The surface this antibody covers is a set of loops flanked by helices, with exposed hydrophobic side chains in one region and a run of aspartates in another. It belongs to a gammaproteobacterial EIIA 2 family protein of the phosphoenolpyruvate-dependent sugar phosphotransferase system.

Target sequence: MAALPVDRSEVLTYIGNEMLAKGVVHDTWPQALIAREAEFPTGIMLEQHAIAIPHCEAIHAKSSAIYLLRPTNKVHFQQADDDNDVAVSLVIALIVENPQQQLKLLRCLFGKLQQPDIVETLITLPETQLKEYFTKYVLDSDE

Starting antibody Fv: VH: QVQLVQSGAEVKKPGASVKVSCKASGYGWYMQNIHWVRQAPGQGLEWMGYIFMLLNSTKYNEKFKGKATMTSDTSASTAYMELSSLRSDDTAVYYCARPKSHGQPLAYWGQGTTVTVSS VL: DIVMTQSPSTLSASVGDRVTITCKASQSVSSWLAWYQQKPGKAPKLLISDATTLQSGVPSRFSGSGSGTEFTLTISSLQPDDFATYFCQQYNSKPWTFGQGTKLEIK

Every structure here is modeled, and every verdict on binding is a prediction drawn from the modeled interface, not a measurement. Antibody residues carry H: for the heavy chain or L: for the light chain and are numbered sequentially along each, while target residues have no prefix. Each mutant is compared with the baseline, the best design up to that point.

The first mutant, H:S101N, changes a CDR-H3 serine that rests against Glu39. It ranks worse than the starting design. The model gives no reliable placement for the asparagine, so the contacts cannot explain the loss.

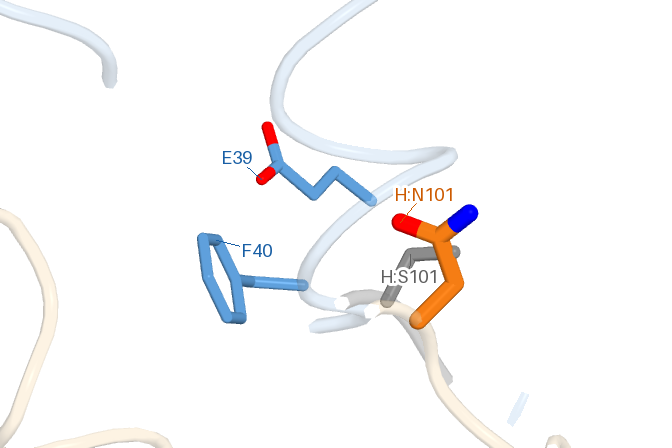
H:S101N near Glu39 and Phe40, with the old side chain in gray, the new one in orange and target residues in blue. In every panel, a dashed line is a polar contact in that particular model; the text follows the consensus of the predictions, so the two can differ.

In CDR-L3, L:K94H replaces a lysine that forms a salt bridge with Asp83. Predicted binding is weaker. The histidine's position is uncertain, but this side chain is shorter and mostly uncharged at neutral pH, so it probably cannot reproduce the charge pair.

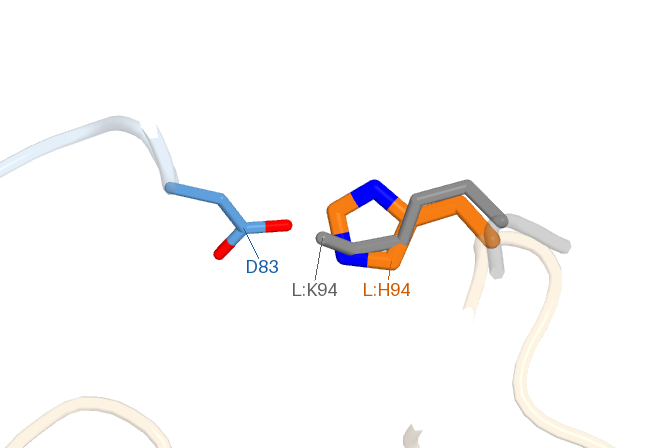
L:K94H beside Asp83 of the target.

L:K94Y puts tyrosine in place of the same partner of Asp83. This mutant underperforms in silico, and the lysine stays. There is again no dependable geometry to inspect. Both replacements trade a flexible, positive side chain for a ring, which suggests that charge or reach matters here.

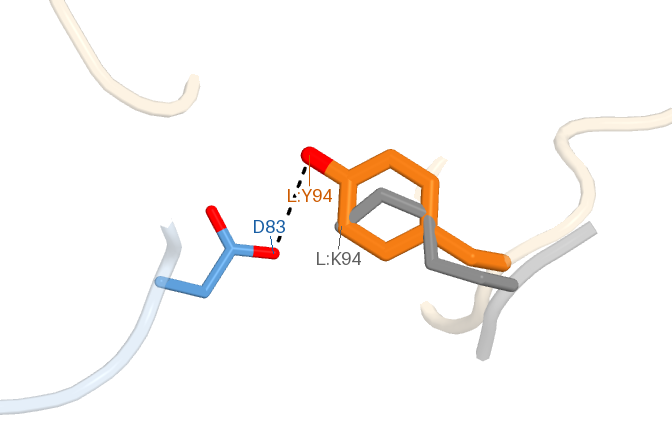
L:K94Y, shown with Asp83.

H:L102 is the product of the next replacement, H:H102L, which removes a CDR-H3 histidine that packs against Pro41 and shares a backbone-to-backbone hydrogen bond with Glu39. The mutant is predicted to bind more weakly. Its new contacts cannot be assigned with confidence, though a purely hydrophobic side chain may be a poor neighbor for the nearby aspartates.

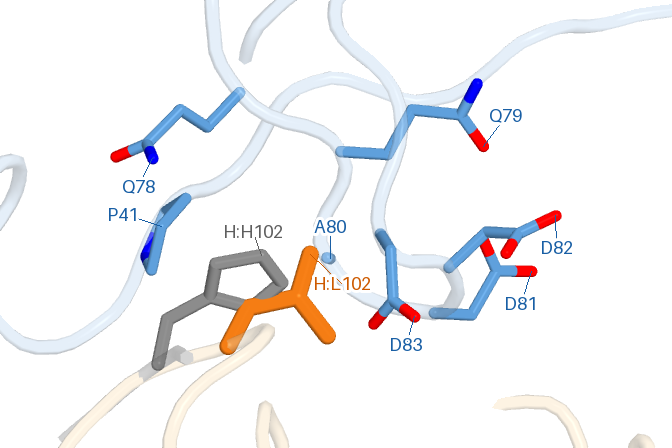
H:H102L with Pro41 and the stretch from Gln78 to Asp83.

H:S101Y swaps the small serine lying against Glu39 for a large aromatic residue. It ranks worse, leaving the starting design as the baseline. The model does not settle on a position for the ring, and the cause remains open.

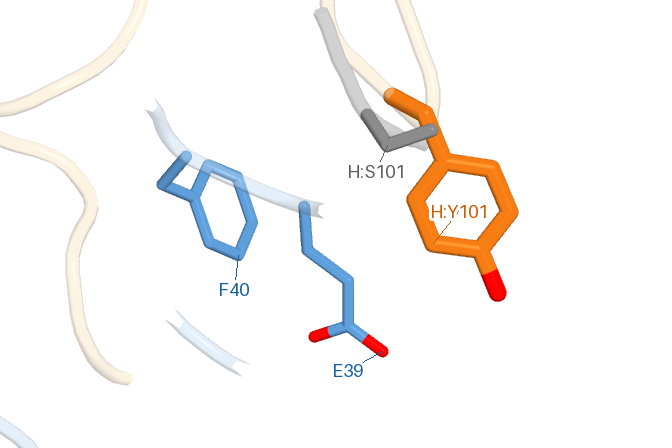
H:S101Y next to Glu39 and Phe40.

In CDR-H1, H:G28A adds a methyl group to a glycine that only grazes Arg36. The mutant outperforms the starting design in silico and becomes the baseline. The alanine packs against Phe40, as does H:Met31, and H:Tyr30 gains a hydrogen bond to Arg36. Meanwhile H:Tyr27 lets go of Cys56, and H:His102 gives up its backbone bond to Glu39 while gaining contact with Asp82. Covering an exposed aromatic ring is a plausible source of the gain, although alanine may also steady the loop.

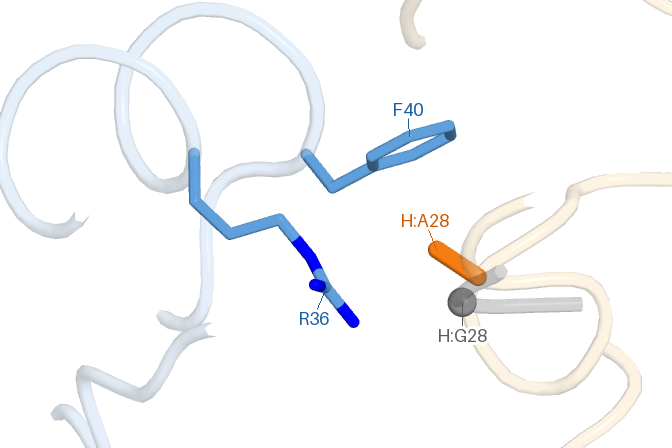
H:G28A with Arg36 and Phe40.

On this new baseline, H:S57T alters a CDR-H2 serine that hydrogen bonds to Asp81. Predicted binding is about the same, so the serine is kept. Threonine makes the same bond, suggesting that the hydroxyl is the useful feature. Elsewhere, H:His102 shifts from the aspartates toward Glu39 and Pro41, H:Gln32 meets Phe40, and H:Asn33 loses its bond to the Ala80 backbone.

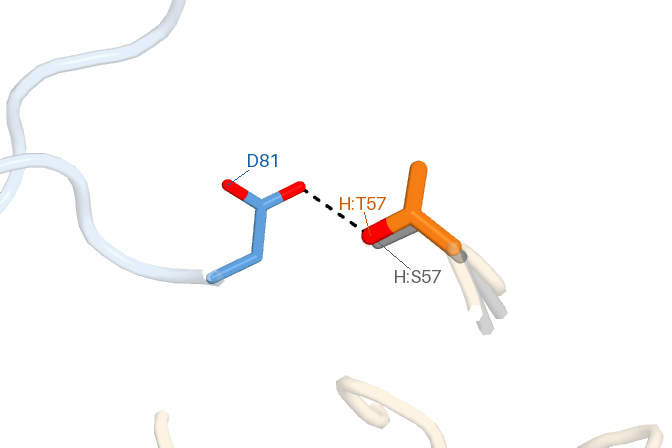
H:S57T beside Asp81.

H:H102Y replaces a histidine that, in the current baseline, lies against Asp82 and hydrogen bonds to Asp83 and to the backbone of both aspartates. The mutant ranks far worse. No trustworthy placement emerges for the tyrosine. Since leucine also fared poorly, the site may need a compact polar ring, with neither hydrophobic bulk nor a larger aromatic group able to stand in.

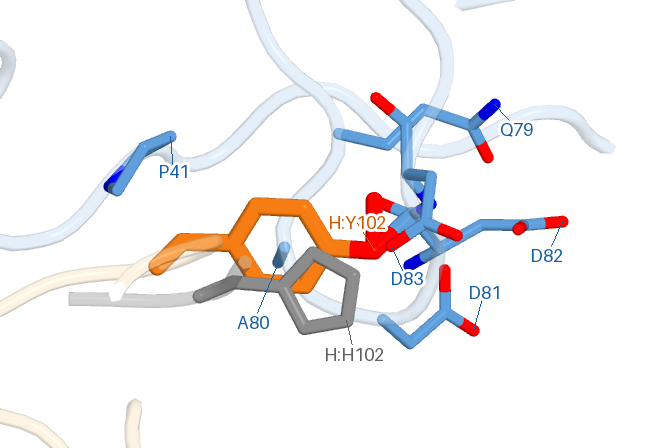
H:H102Y with Pro41 and the loop from Gln79 to Asp83.

One position along, H:G103R installs arginine at a glycine that has no persistent contact with the target. Predicted binding is far stronger, and the replacement joins H:G28A in the baseline. The arginine lies against Asp83. No salt bridge is assigned to it, but its positive charge probably complements the acidic loop as a whole. H:His102 returns to Glu39 and Pro41, H:Gln32 meets Phe40, and H:Asn33 releases Ala80. The same shifts accompanied H:S57T without benefit, which points to the arginine itself as the source of the gain.

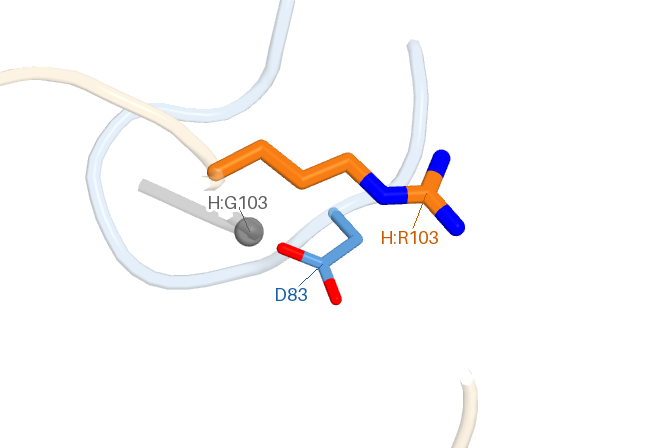
H:G103R next to Asp83.

H:F52H changes a CDR-H2 phenylalanine that sits against Ala80 and Asp81. This mutant is predicted to bind more tightly and is carried forward. Histidine keeps only the contact with Asp81, which H:Leu55 now touches as well. H:Leu54 reaches Arg107, and the framework residue H:Thr74 trades a hydrogen bond to that arginine for packing. A smaller, polar ring likely suits the neighboring carboxylate better and may let the rest of the loop settle.

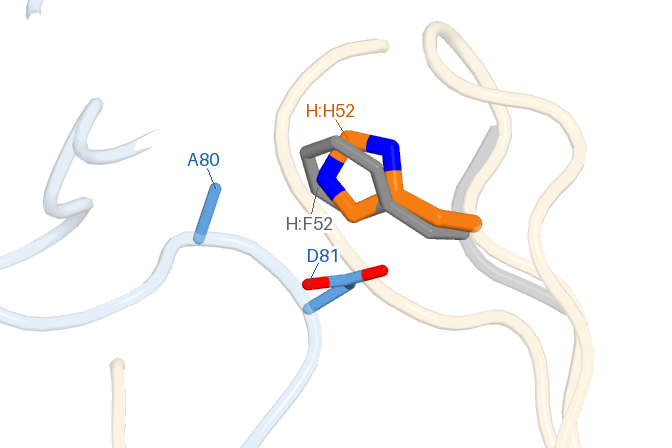
H:F52H with Ala80 and Asp81.

H:S101Y now comes up in the updated baseline, where the serine still rests on Glu39. This time the ranking is essentially unchanged, and the replacement is not adopted. The tyrosine contacts Glu39 and Phe40, H:Met31 touches Phe40, and H:His102 adds a bond to the Asp82 backbone. The same replacement ranked worse in the starting design, so its effect appears to depend on the surrounding residues. Added contacts also need not mean stronger predicted binding.

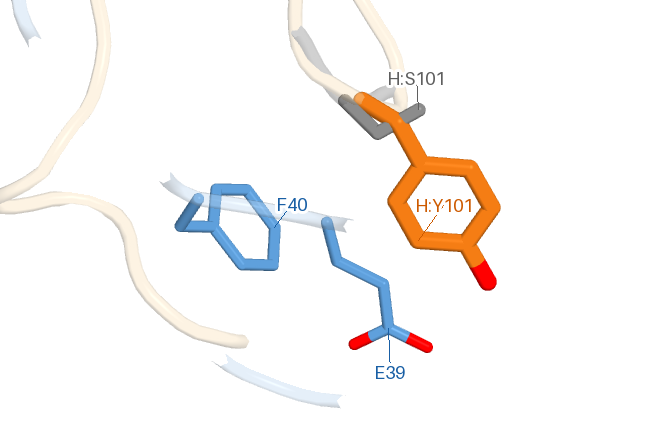
H:S101Y, shown with Glu39 and Phe40.

H:R103Y exchanges the arginine lying against Asp83 for tyrosine. The mutant underperforms in silico by a wide margin. Tyrosine still packs against Asp83 and even bonds to its backbone, but L:Lys94 loses a salt bridge it has formed with Asp82. With both glycine and tyrosine far behind arginine, positive charge seems to matter more here than simply filling the space.

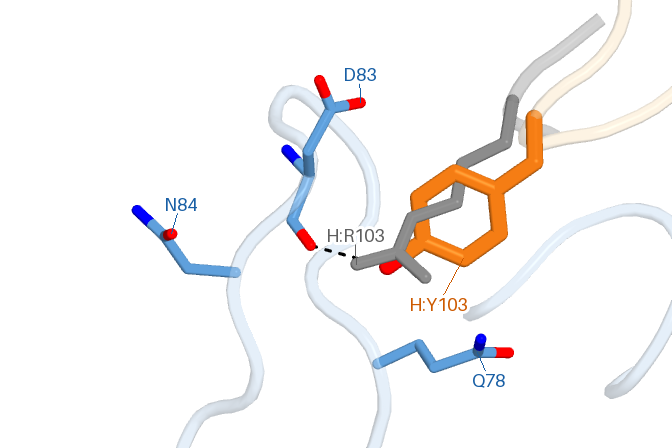
H:R103Y among Gln78, Asp83 and Asn84.

In CDR-H2, H:L55K places a lysine where leucine touches Ile44, Asp81 and Phe110. It ranks worse than the baseline. The lysine forms a salt bridge with Asp81 and stays against Phe110, and H:His52 picks up Ala80, but the contact with Ile44 disappears. The new charge pair probably does not repay the lost hydrophobic packing and the cost of holding a charge beside nonpolar residues.

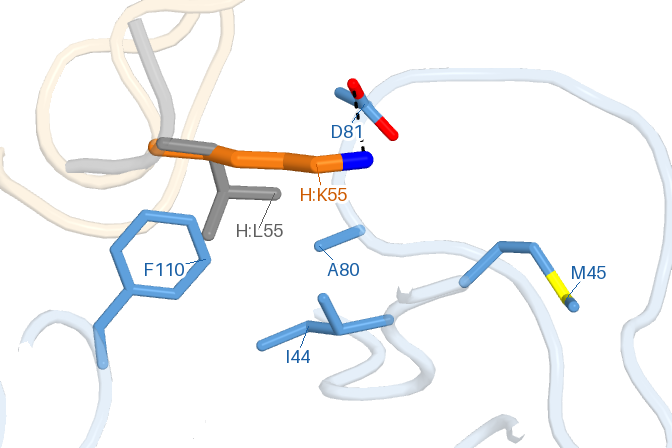
H:L55K with Ile44, Met45, Ala80, Asp81 and Phe110.

H:Y27F removes the hydroxyl from a CDR-H1 tyrosine that now hydrogen bonds to Glu39 and Glu57 and packs against Phe40 and Glu57. Predicted binding holds steady, and the baseline is retained. Phenylalanine preserves the packing without the hydrogen bonds. Those bonds may bring little net benefit, as is common where water can satisfy the same groups.

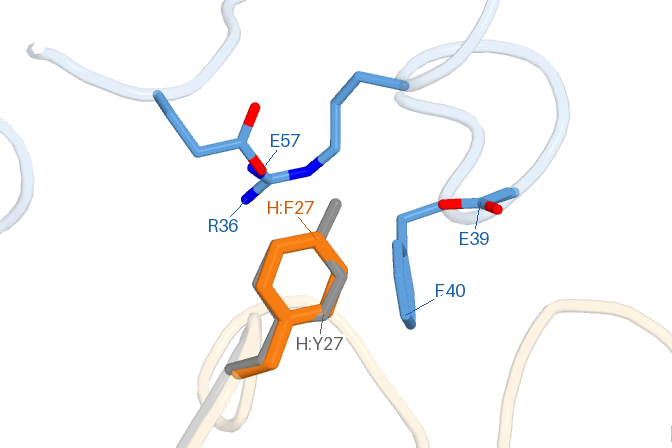
H:Y27F among Arg36, Glu39, Phe40 and Glu57.

H:Y50H shrinks a CDR-H2 tyrosine that leans on Asp81 and bonds to its backbone. The mutant ranks about level with the baseline and is set aside. Histidine hardly reaches Asp81, but H:Asn33 now bonds to that backbone, and H:Leu54 gains contact with Leu106. These adjustments may make up for what the tyrosine supplied.

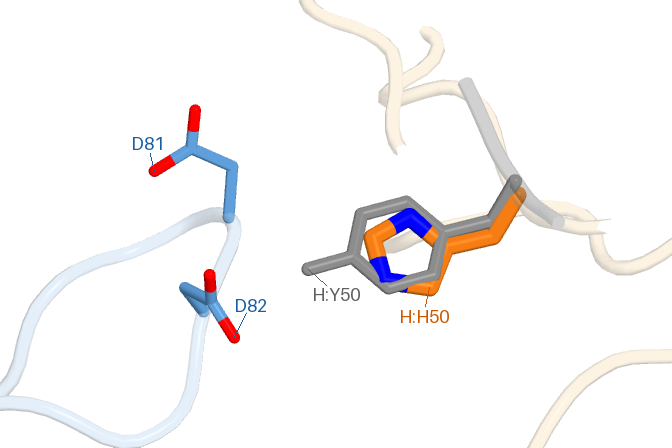
H:Y50H beside Asp81 and Asp82.

H:Y27N takes away the whole aromatic side chain that contacts Glu39, Phe40 and Glu57, leaving a small amide. In silico it performs much like the baseline, which keeps its tyrosine. Asparagine retains just a hydrogen bond to Glu57. Taken with the phenylalanine mutant, this suggests that either ring packing or a polar contact is enough here.

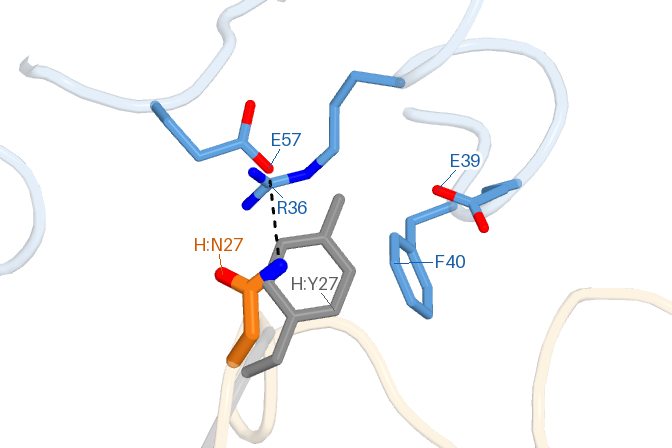
H:Y27N with Arg36, Glu39, Phe40 and Glu57.

H:S101T adds a methyl branch to the serine against Glu39. There is no appreciable change in predicted binding, so serine remains. Threonine holds the same contact, and H:His102 gains a bond to the Asp82 backbone. In this baseline the position seems to accept extra bulk without rewarding it.

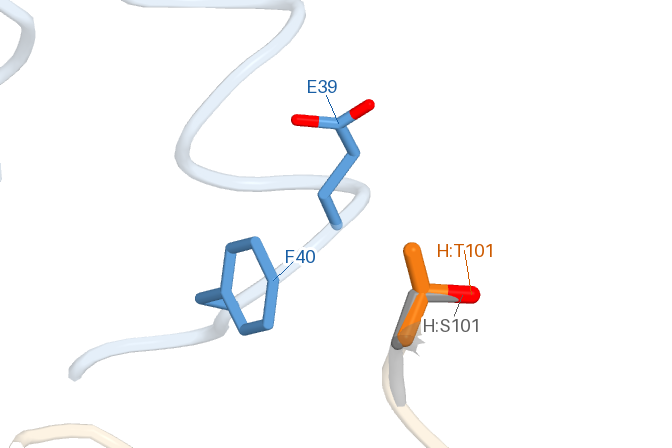
H:S101T near Glu39 and Phe40.

The best design of the series is H:G28A/H:F52H/H:G103R. It ranks far better than the starting antibody, and its interface is modeled with confidence.

Final sequence: VH: QVQLVQSGAEVKKPGASVKVSCKASGYAWYMQNIHWVRQAPGQGLEWMGYIHMLLNSTKYNEKFKGKATMTSDTSASTAYMELSSLRSDDTAVYYCARPKSHRQPLAYWGQGTTVTVSS VL: DIVMTQSPSTLSASVGDRVTITCKASQSVSSWLAWYQQKPGKAPKLLISDATTLQSGVPSRFSGSGSGTEFTLTISSLQPDDFATYFCQQYNSKPWTFGQGTKLEIK

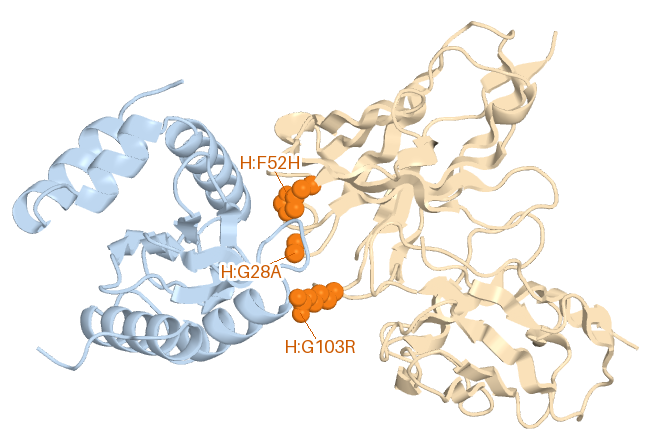
The whole final complex, with the target in pale blue, the antibody in pale orange and the side chains of H:G28A/H:F52H/H:G103R as orange spheres.

Against this target, the predictions favor a binder that meets the acidic loop from Asp81 to Asp83 with positive and polar side chains. The clearest cases are H:Arg103 and L:Lys94, along with a compact polar ring at H:His52. Histidine is also preferred at H:His102, which lies against Pro41 close to that loop. H:Lys59 pairs with Asp82 in the model, though it was never varied.

On the nonpolar parts of the surface, the predictions favor matching hydrophobic groups: a small one at H:Ala28 against Phe40, and an aliphatic one at H:Leu55 against Ile44 and Phe110. H:Trp29, H:Tyr30 and H:Met31 together cover His55, Leu103 and their neighbors, but their importance is inferred from contacts alone. H:Tyr27, H:Tyr50 and H:Ser57 tolerate the replacements tried, while H:Ser101 tolerates change only in the later baseline and gains nothing from it.

The changes to avoid, by these predictions, are trading the positive residues near Asp83 for neutral rings, putting leucine or tyrosine in place of H:His102, and giving up the hydrophobic packing of H:Leu55 for a salt bridge.